# Binder design against an Agromyces Clp ATPase domain

A glycine sits in a helix of our target, leaving a gap among the side chains around it. The target is a Clp ATPase C-terminal domain-containing protein from Agromyces, and the binder is a 71-residue miniprotein. All structures and binding outcomes here are computed, not measured.

Target sequence: MRPEFLNRIDEIVLFQKLGASELSQIVRLMLGATATRLAAREVTFEVTDAAVVLLAELGYEPEYGARPLRRVIQREIDDRISDLFVSGALGDGEGVKVDAADGAFVVVPVPRATVELAAAA

Starting binder: QSFRFEVFDVEVEDEDGNEKRVRVAIPFNEDEDIEESVRKYVAYFLPLEEELSEEEAEKVVEKVLEEIRRR

Computed backbone of the complex, before any changes:
Amino acid sequence: MRPEFLNRIDEIVLFQKLGASELSQIVRLMLGATATRLAAREVTFEVTDAAVVLLAELGYEPEYGARPLRRVIQREIDDRISDLFVSGALGDGEGVKVDAADGAFVVVPVPRATVELAAAA
Amino acid sequence: QSFRFEVFDVEVEDEDGNEKRVRVAIPFNEDEDIEESVRKYVAYFLPLEEELSEEEAEKVVEKVLEEIRRR
């Protein structure tokens, strides 16, 4: 049995043992893949705690480890951000904020002027 | 409450002596102890996405925790 197969089994067991606080931290860390992609385009990436809670709720399927969570991130976050780029609502050097309201994700662009103002404050 | 990320590029050597770059984004958190969560994430979740050996993952964990402590 190869180490990568054993790591997947350990991932499922570890994921099942996470408490709510630990799950939230893992969700924040898994959003890191999105963050690295956006950083390459100089786009700031901001996420609310409400979005983390919703991701944890939708992505926690203990029989499958982290895969459902990763899939929710891709569908609800990554794909939404891509749509903003394609429509021209989001460009390089700007920002994006991910929130949750009424059981749904809210993915909105943040203009450069707003990003610069927040940094000065 | 919201949070942002700090992105780190971590270099480790593979078995042939070549450098391998792994990108890790850490949520900005002034008041939370995230070391255990980072260890679990890098050890068990990141290798599935980055195709790391166990030895490479341990090196990544070490370097990421050092960078977090420097902040």

That glycine is the target's G32. The binder's first strand pairs with a target strand at V47, while its second strand lies against the glycine's helix. Each design edits the working design, meaning the best binder so far, and is compared with it.

## 1. L48M

Binder loop residue L48 rests against target E11. Predicted engagement of the target by the L48M variant persists essentially unchanged. Methionine, similarly sized and nonpolar, makes the same contact. The starting binder remains the working design.

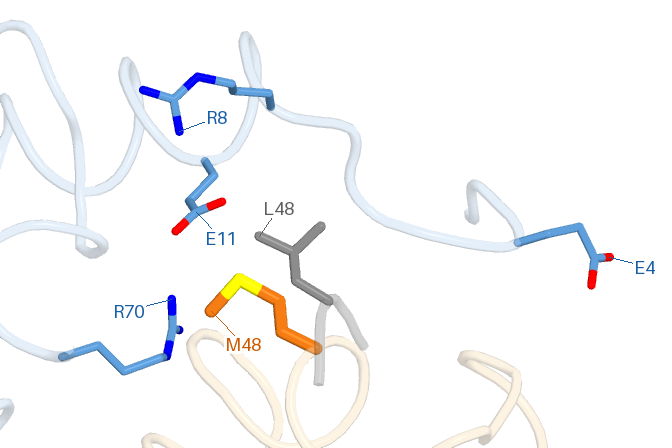
L48M near target R8, E11 and R70, with the old side chain gray, the new one orange and target residues blue. These views use one predicted model apiece and draw its polar contacts as dashes; some don't hold up in repeat predictions, and the text doesn't count them.

## 2. Q1S/P27G

Binder Q1 makes a backbone hydrogen bond with target D49, and P27, in the second strand, touches target R28 and L29. Once Q1S/P27G is introduced, predicted binding becomes far weaker. No reliable bound arrangement emerges, and this design alone cannot tell us which edit is responsible.

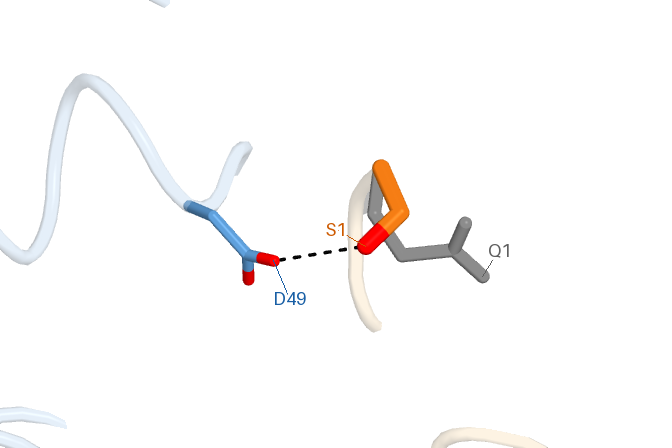
Q1S beside target D49.

## 3. F5H/P27D

Binder F5, in the first strand, covers target L31, G32, A35 and F45, while P27 meets target R28 and L29. If F5H/P27D is introduced, the computed verdict is severe impairment. The binder cannot be placed with confidence. Both edits put polar groups on a largely nonpolar surface, which probably makes burial costly.

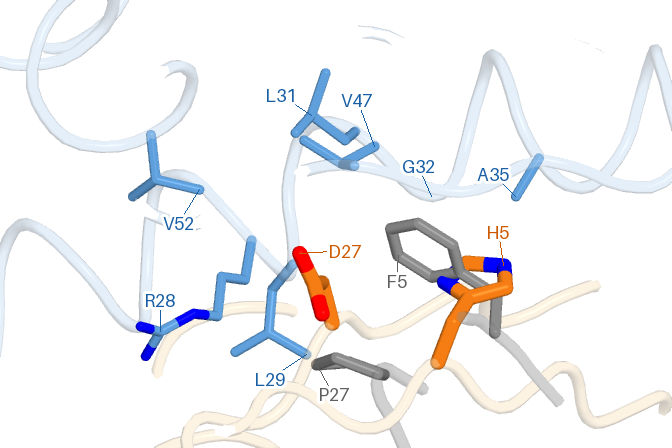
F5H/P27D laid onto the earlier pose, near target R28, L29, L31, G32 and A35.

## 4. A25V/L48F

Binder A25, in the second strand, faces target G32, and L48 touches target E11. Predicted engagement by the A25V/L48F variant wanes sharply, leaving no dependable complex. Branched valine may be too bulky against the glycine, although the larger ring at position 48 could also be responsible.

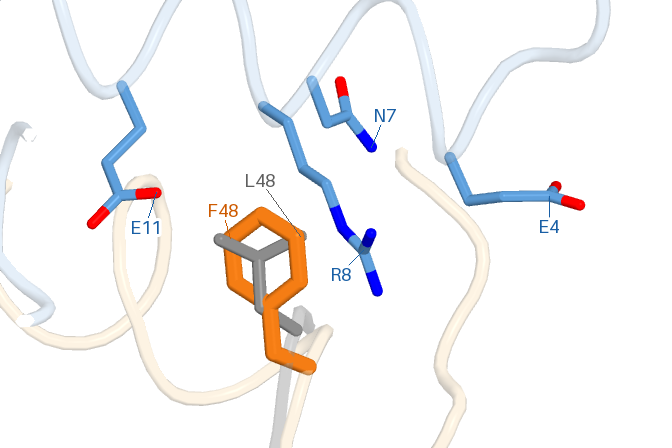
L48F laid onto the earlier pose, near target N7, R8 and E11.

## 5. N29H/I34S

Neither N29, in a binder loop, nor I34, in its first helix, holds a steady target contact. With N29H/I34S, predicted binding is neither appreciably tighter nor weaker. H29 grazes target D49 and S34 makes no steady contact. The binder shifts, and gains and losses elsewhere apparently cancel.

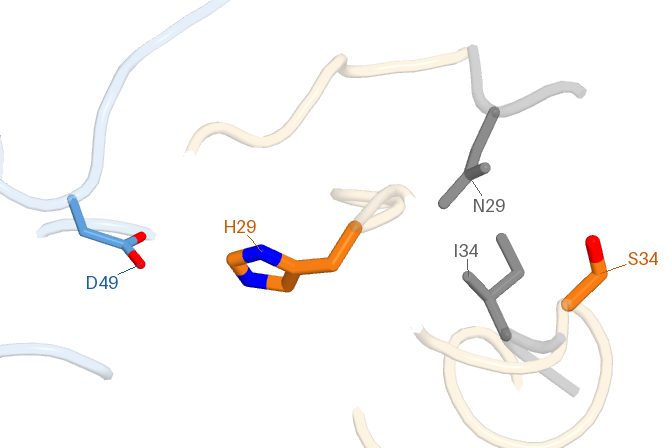
N29H/I34S and target D49, with the old binder laid onto the new pose.

## 6. Q1S

Binder Q1 holds target D49 through its backbone alone. If Q1S is introduced, the computed verdict is improvement. Serine keeps that bond and adds another to D49, plausibly because its short side chain places a hydroxyl near the aspartate. The binder also shifts, pairing its F5 backbone with target F45 and bonding E6 to target V115.

Q1S enters the working design. Looking back, P27G is the likely cause of the loss in design 2.

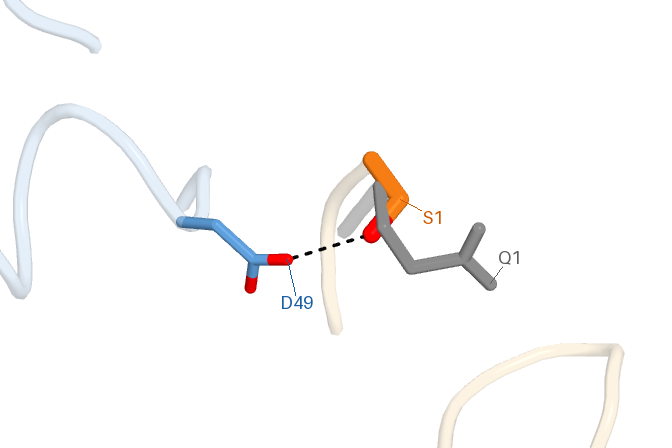
Q1S next to target D49.

## 7. S1P/E49N

Binder S1 bonds to target D49, and binder loop residue E49 now lies against target I9 and L29. Modelled engagement by the S1P/E49N variant wanes. Proline, lacking a hydroxyl, keeps only the backbone bond, and N49 has no steady contact in the shifted complex. Either loss could matter.

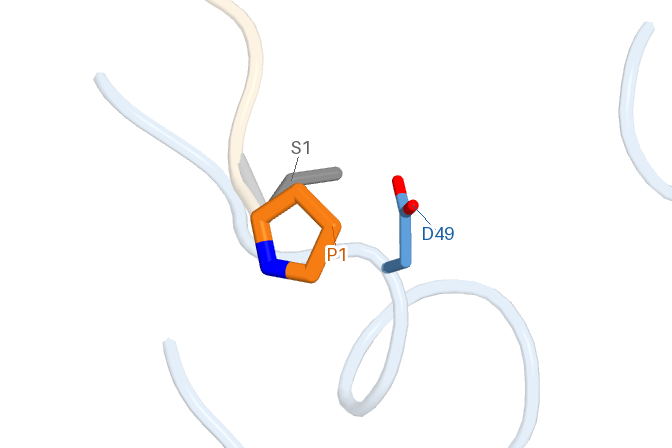
S1P beside target D49.

## 8. V7F/F28I

In the binder's strands, V7 touches target A35 and A39, and F28 touches target V115. Once V7F/F28I is introduced, the binder is expected to bind more weakly. F7 reaches the same alanines, but I28 loses contact. The binder shifts and its backbone bond to target F45 disappears, suggesting disturbed strand pairing.

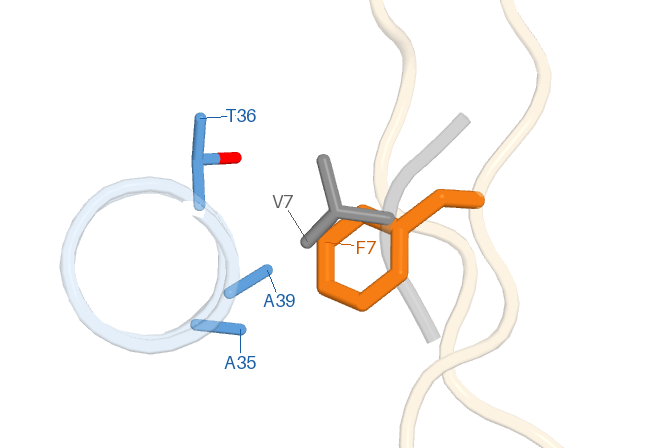
V7F near target A35, T36 and A39.

## 9. S1Y/E51D

Binder S1 bonds to target D49, whereas loop residue E51 has no steady partner. For S1Y/E51D, the computed verdict is severe impairment. Tyrosine retains only the backbone bond, and D51 stays unengaged. Losing serine's extra bond may contribute, but glutamine and proline lack it too, so the contacts do not explain a drop this large.

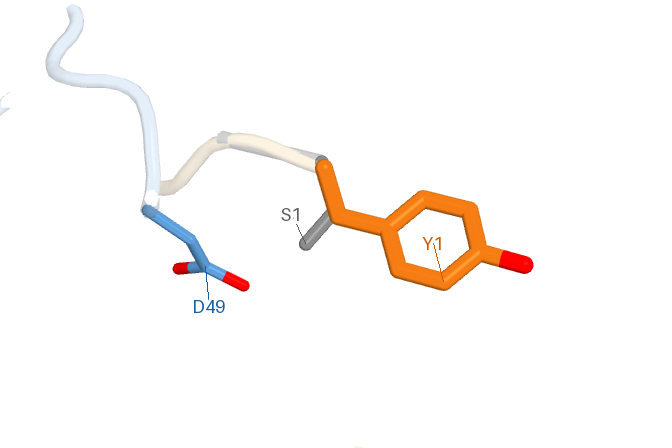
S1Y beside target D49.

## 10. F3Y/A25P

Binder F3 touches target R28, V47 and V52 and pairs with the V47 backbone, while A25 faces target G32. Predicted engagement by the F3Y/A25P variant intensifies. Y3 keeps the backbone bond and the R28 contact, trading its other packing for a hydrogen bond to R28. Compact P25 still fits against G32 and may stiffen the strand. Either edit could bring the gain, and both join the working design.

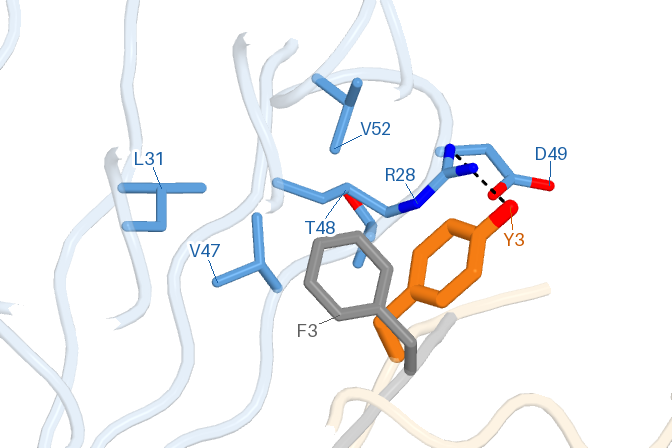
F3Y among target R28, V47 and V52.

## 11. P27N/E51I

Binder P27 leans on target R28, and E51 has no lasting contact. Once P27N/E51I is introduced, predicted binding becomes far weaker, with no trustworthy placement. As with glycine and aspartate, the likely problem is the loss of proline's rigid, nonpolar ring, though E51I may contribute.

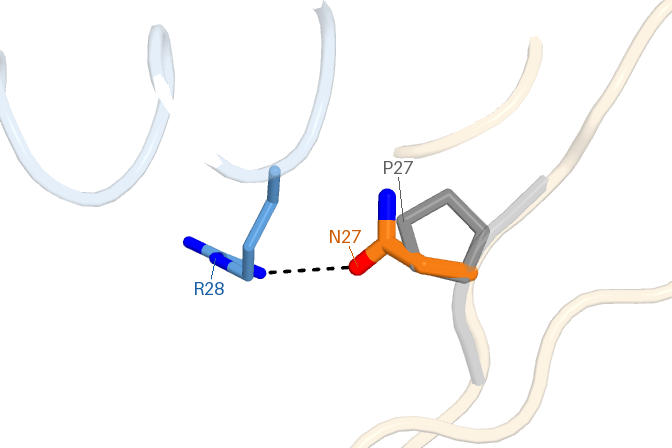
P27N beside target R28.

## 12. E51S/I68V

Binder E51 is unengaged, and I68, in the second helix, touches target L117. If E51S/I68V is introduced, the computed verdict is little change. S51 remains free and the smaller valine still reaches L117, so the missing methyl group seems dispensable. Neither edit is kept.

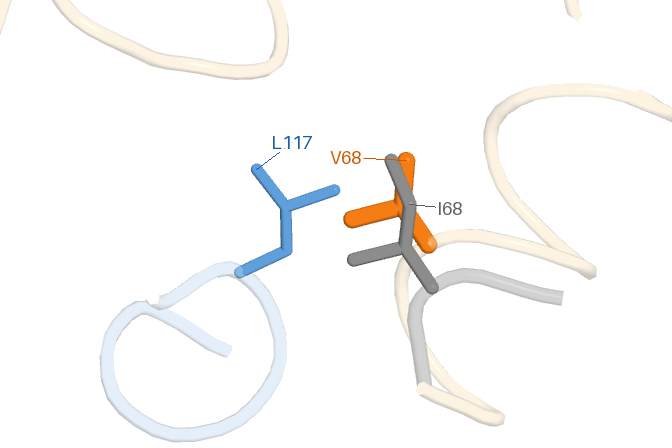
I68V beside target L117.

## 13. Y3D/P27Y

Binder Y3 and P27 both touch target R28, and Y3 also pairs with target V47. Predicted engagement by the Y3D/P27Y variant falls steeply, and no credible complex emerges. Aspartate might attract arginine, but it removes the aromatic surface, while tyrosine at position 27 may crowd the target helix.

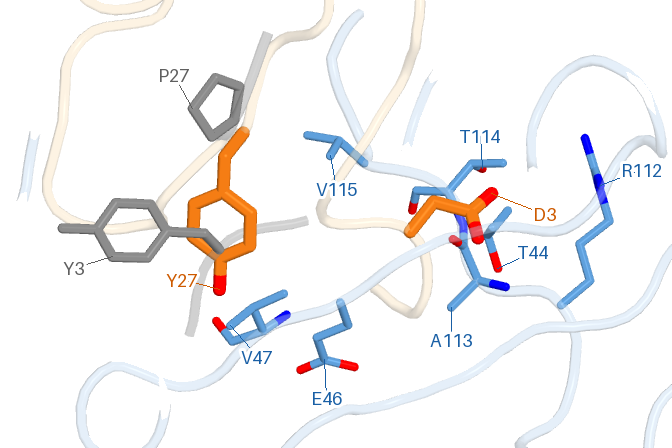
Y3D/P27Y laid onto the earlier pose, with target E46, V47 and R112 to V115.

## 14. Y3Q/F28V

Binder Y3 engages target R28 and V47, and F28 meets target V115. With Y3Q/F28V, the binder is expected to bind far more weakly. Its position on the target becomes uncertain. Glutamine can still form hydrogen bonds, so the loss of one or both aromatic rings is a likelier cause.

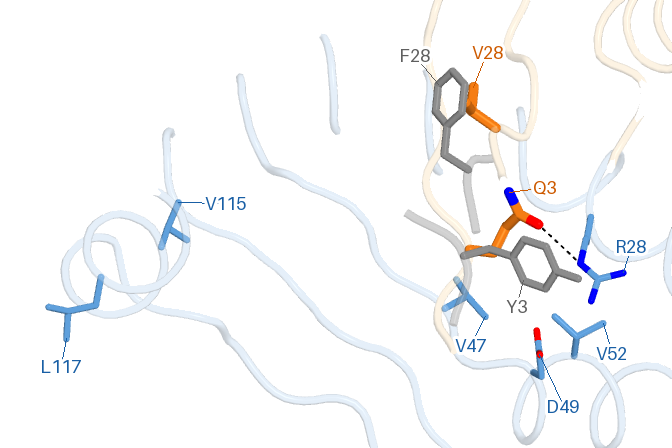
Y3Q/F28V near target R28, V47 and V115.

## 15. S2I/F5M

Binder S2 bonds to target E46 and touches T48, while F5 covers target L31, G32, A35 and F45. If S2I/F5M is introduced, the computed verdict is impairment. I2 adds contact with target K97 but loses the hydrogen bond, and M5 no longer covers G32. A flat ring may suit the exposed backbone at glycine better, but the two effects cannot be separated.

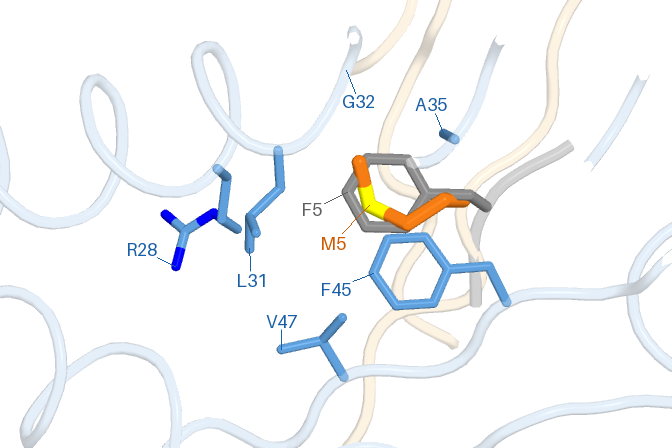
F5M among target L31, G32, A35 and F45.

## 16. E36D/E49N

Binder E36, in the first helix, has no steady contact, and E49 now only brushes target L29. Modelled engagement by the E36D/E49N variant stays about level. D36 is likewise free and N49 still brushes L29, consistent with peripheral roles in this pose. The working design stands.

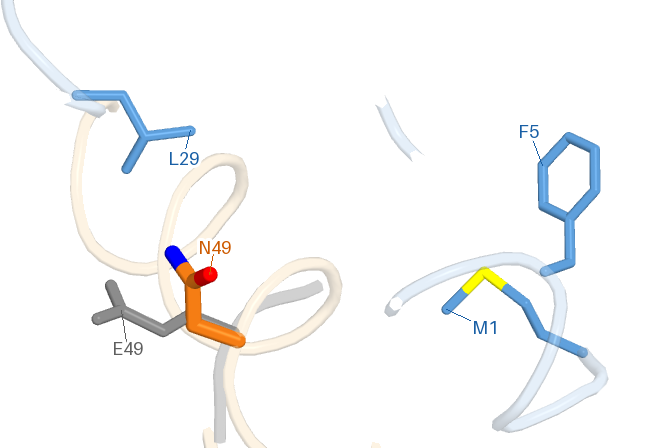
E49N with target M1, F5 and L29.

## 17. Y44K

Binder Y44, in the first helix, only grazes target Q25. Once Y44K is introduced, predicted binding is neither notably tighter nor weaker. Lysine makes no steady contact, but there is probably little to lose here. The working design keeps tyrosine.

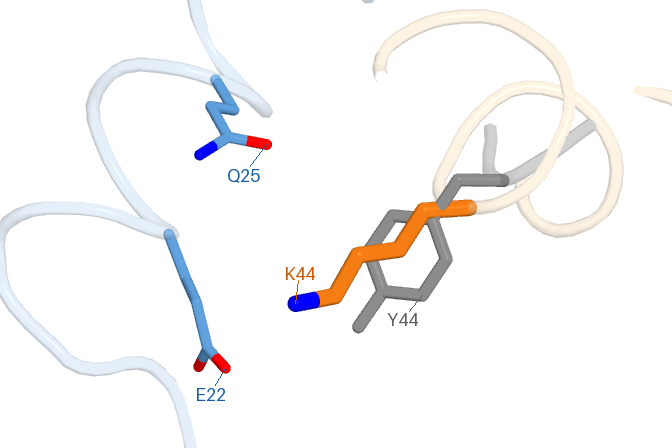
Y44K near target E22 and Q25.

## 18. E6R/I34M

Binder E6, in the first strand, bonds to the backbone of target V115, and I34 now touches target L117 and A120. For E6R/I34M, the computed verdict is improvement. Neither new residue holds a steady contact, so direct interactions do not explain the gain.

The binder shifts, bringing its P27 against target L29 and its F45 against target M30, while losing contacts that include the F5 backbone bond and a salt bridge from R4 to target E46. Better nonpolar packing may outweigh these losses. Both edits enter the working design.

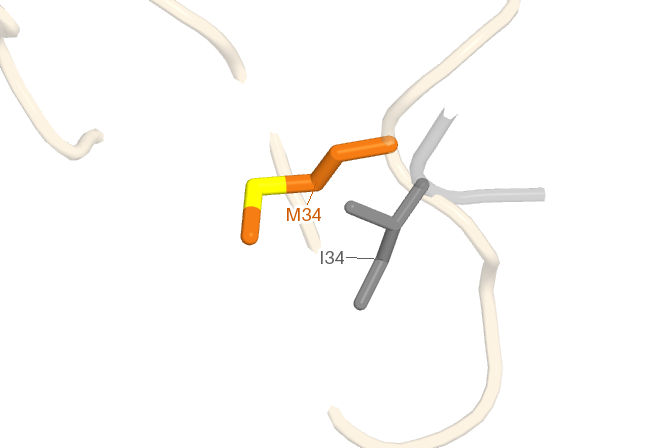
I34M with the old binder laid onto the new pose and no target residue close enough to draw.

## 19. E49N

Binder E49 now has no steady target contact. Predicted engagement by the E49N variant wanes sharply. N49 is equally unengaged, although the binder shifts and its E32 gains a salt bridge to target R28. The contacts do not explain the loss. Since design 16 tolerates this edit, its effect seems to depend on the surrounding sequence. The working design keeps E49.

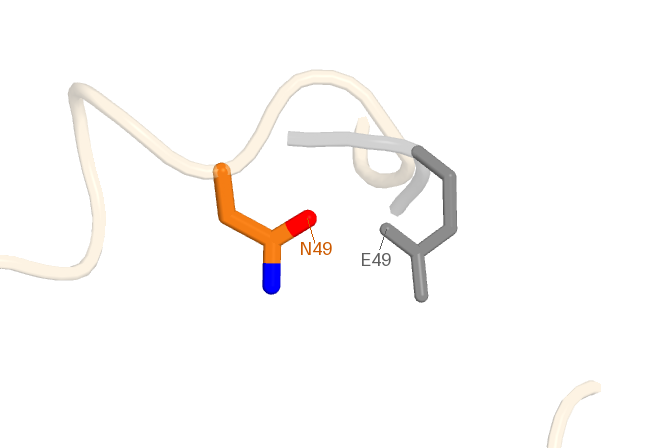
E49N with the old binder laid onto the new pose and no target residue in range.

## What the target wants

The best design overall is design 18, which carries Q1S/F3Y/E6R/A25P/I34M. It is predicted to bind far better than the starting binder, through a confidently modelled interface.

Final binder: SSYRFRVFDVEVEDEDGNEKRVRVPIPFNEDEDMEESVRKYVAYFLPLEEELSEEEAEKVVEKVLEEIRRR

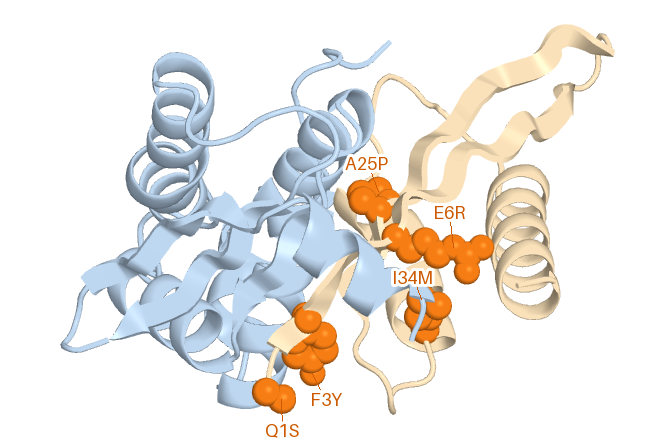
The final complex, with the target pale blue, the binder pale orange and side chains that differ from the start as orange spheres.

The predictions favor a first strand that pairs with the target backbone at V47 and D49. Small hydroxyl side chains suit binder positions 1 and 2, bonding to target D49 and E46, although only the benefit of S1 is isolated. Aromatic rings appear to suit position 3, against target R28, and position 5, over the nonpolar patch around target G32.

In the second strand, the predictions favor compact residues, with proline at position 25 against target G32 and at position 27 against target R28 and L29. Binder V7 and R23 extend the interface to target A39 and T36. Large hydrophobic side chains complete it: binder F45 covers target I9, I26, L29 and M30, accompanied by Y44 and L48, each of which tolerates a substitution in an earlier pose.

The predictions disfavor designs that replace P27, remove the aromatic ring at position 3, or swap F5 for a polar or flexible residue, though all that evidence comes from paired edits. They also favor keeping E49 in the final binder, even though it makes no steady contact with the target.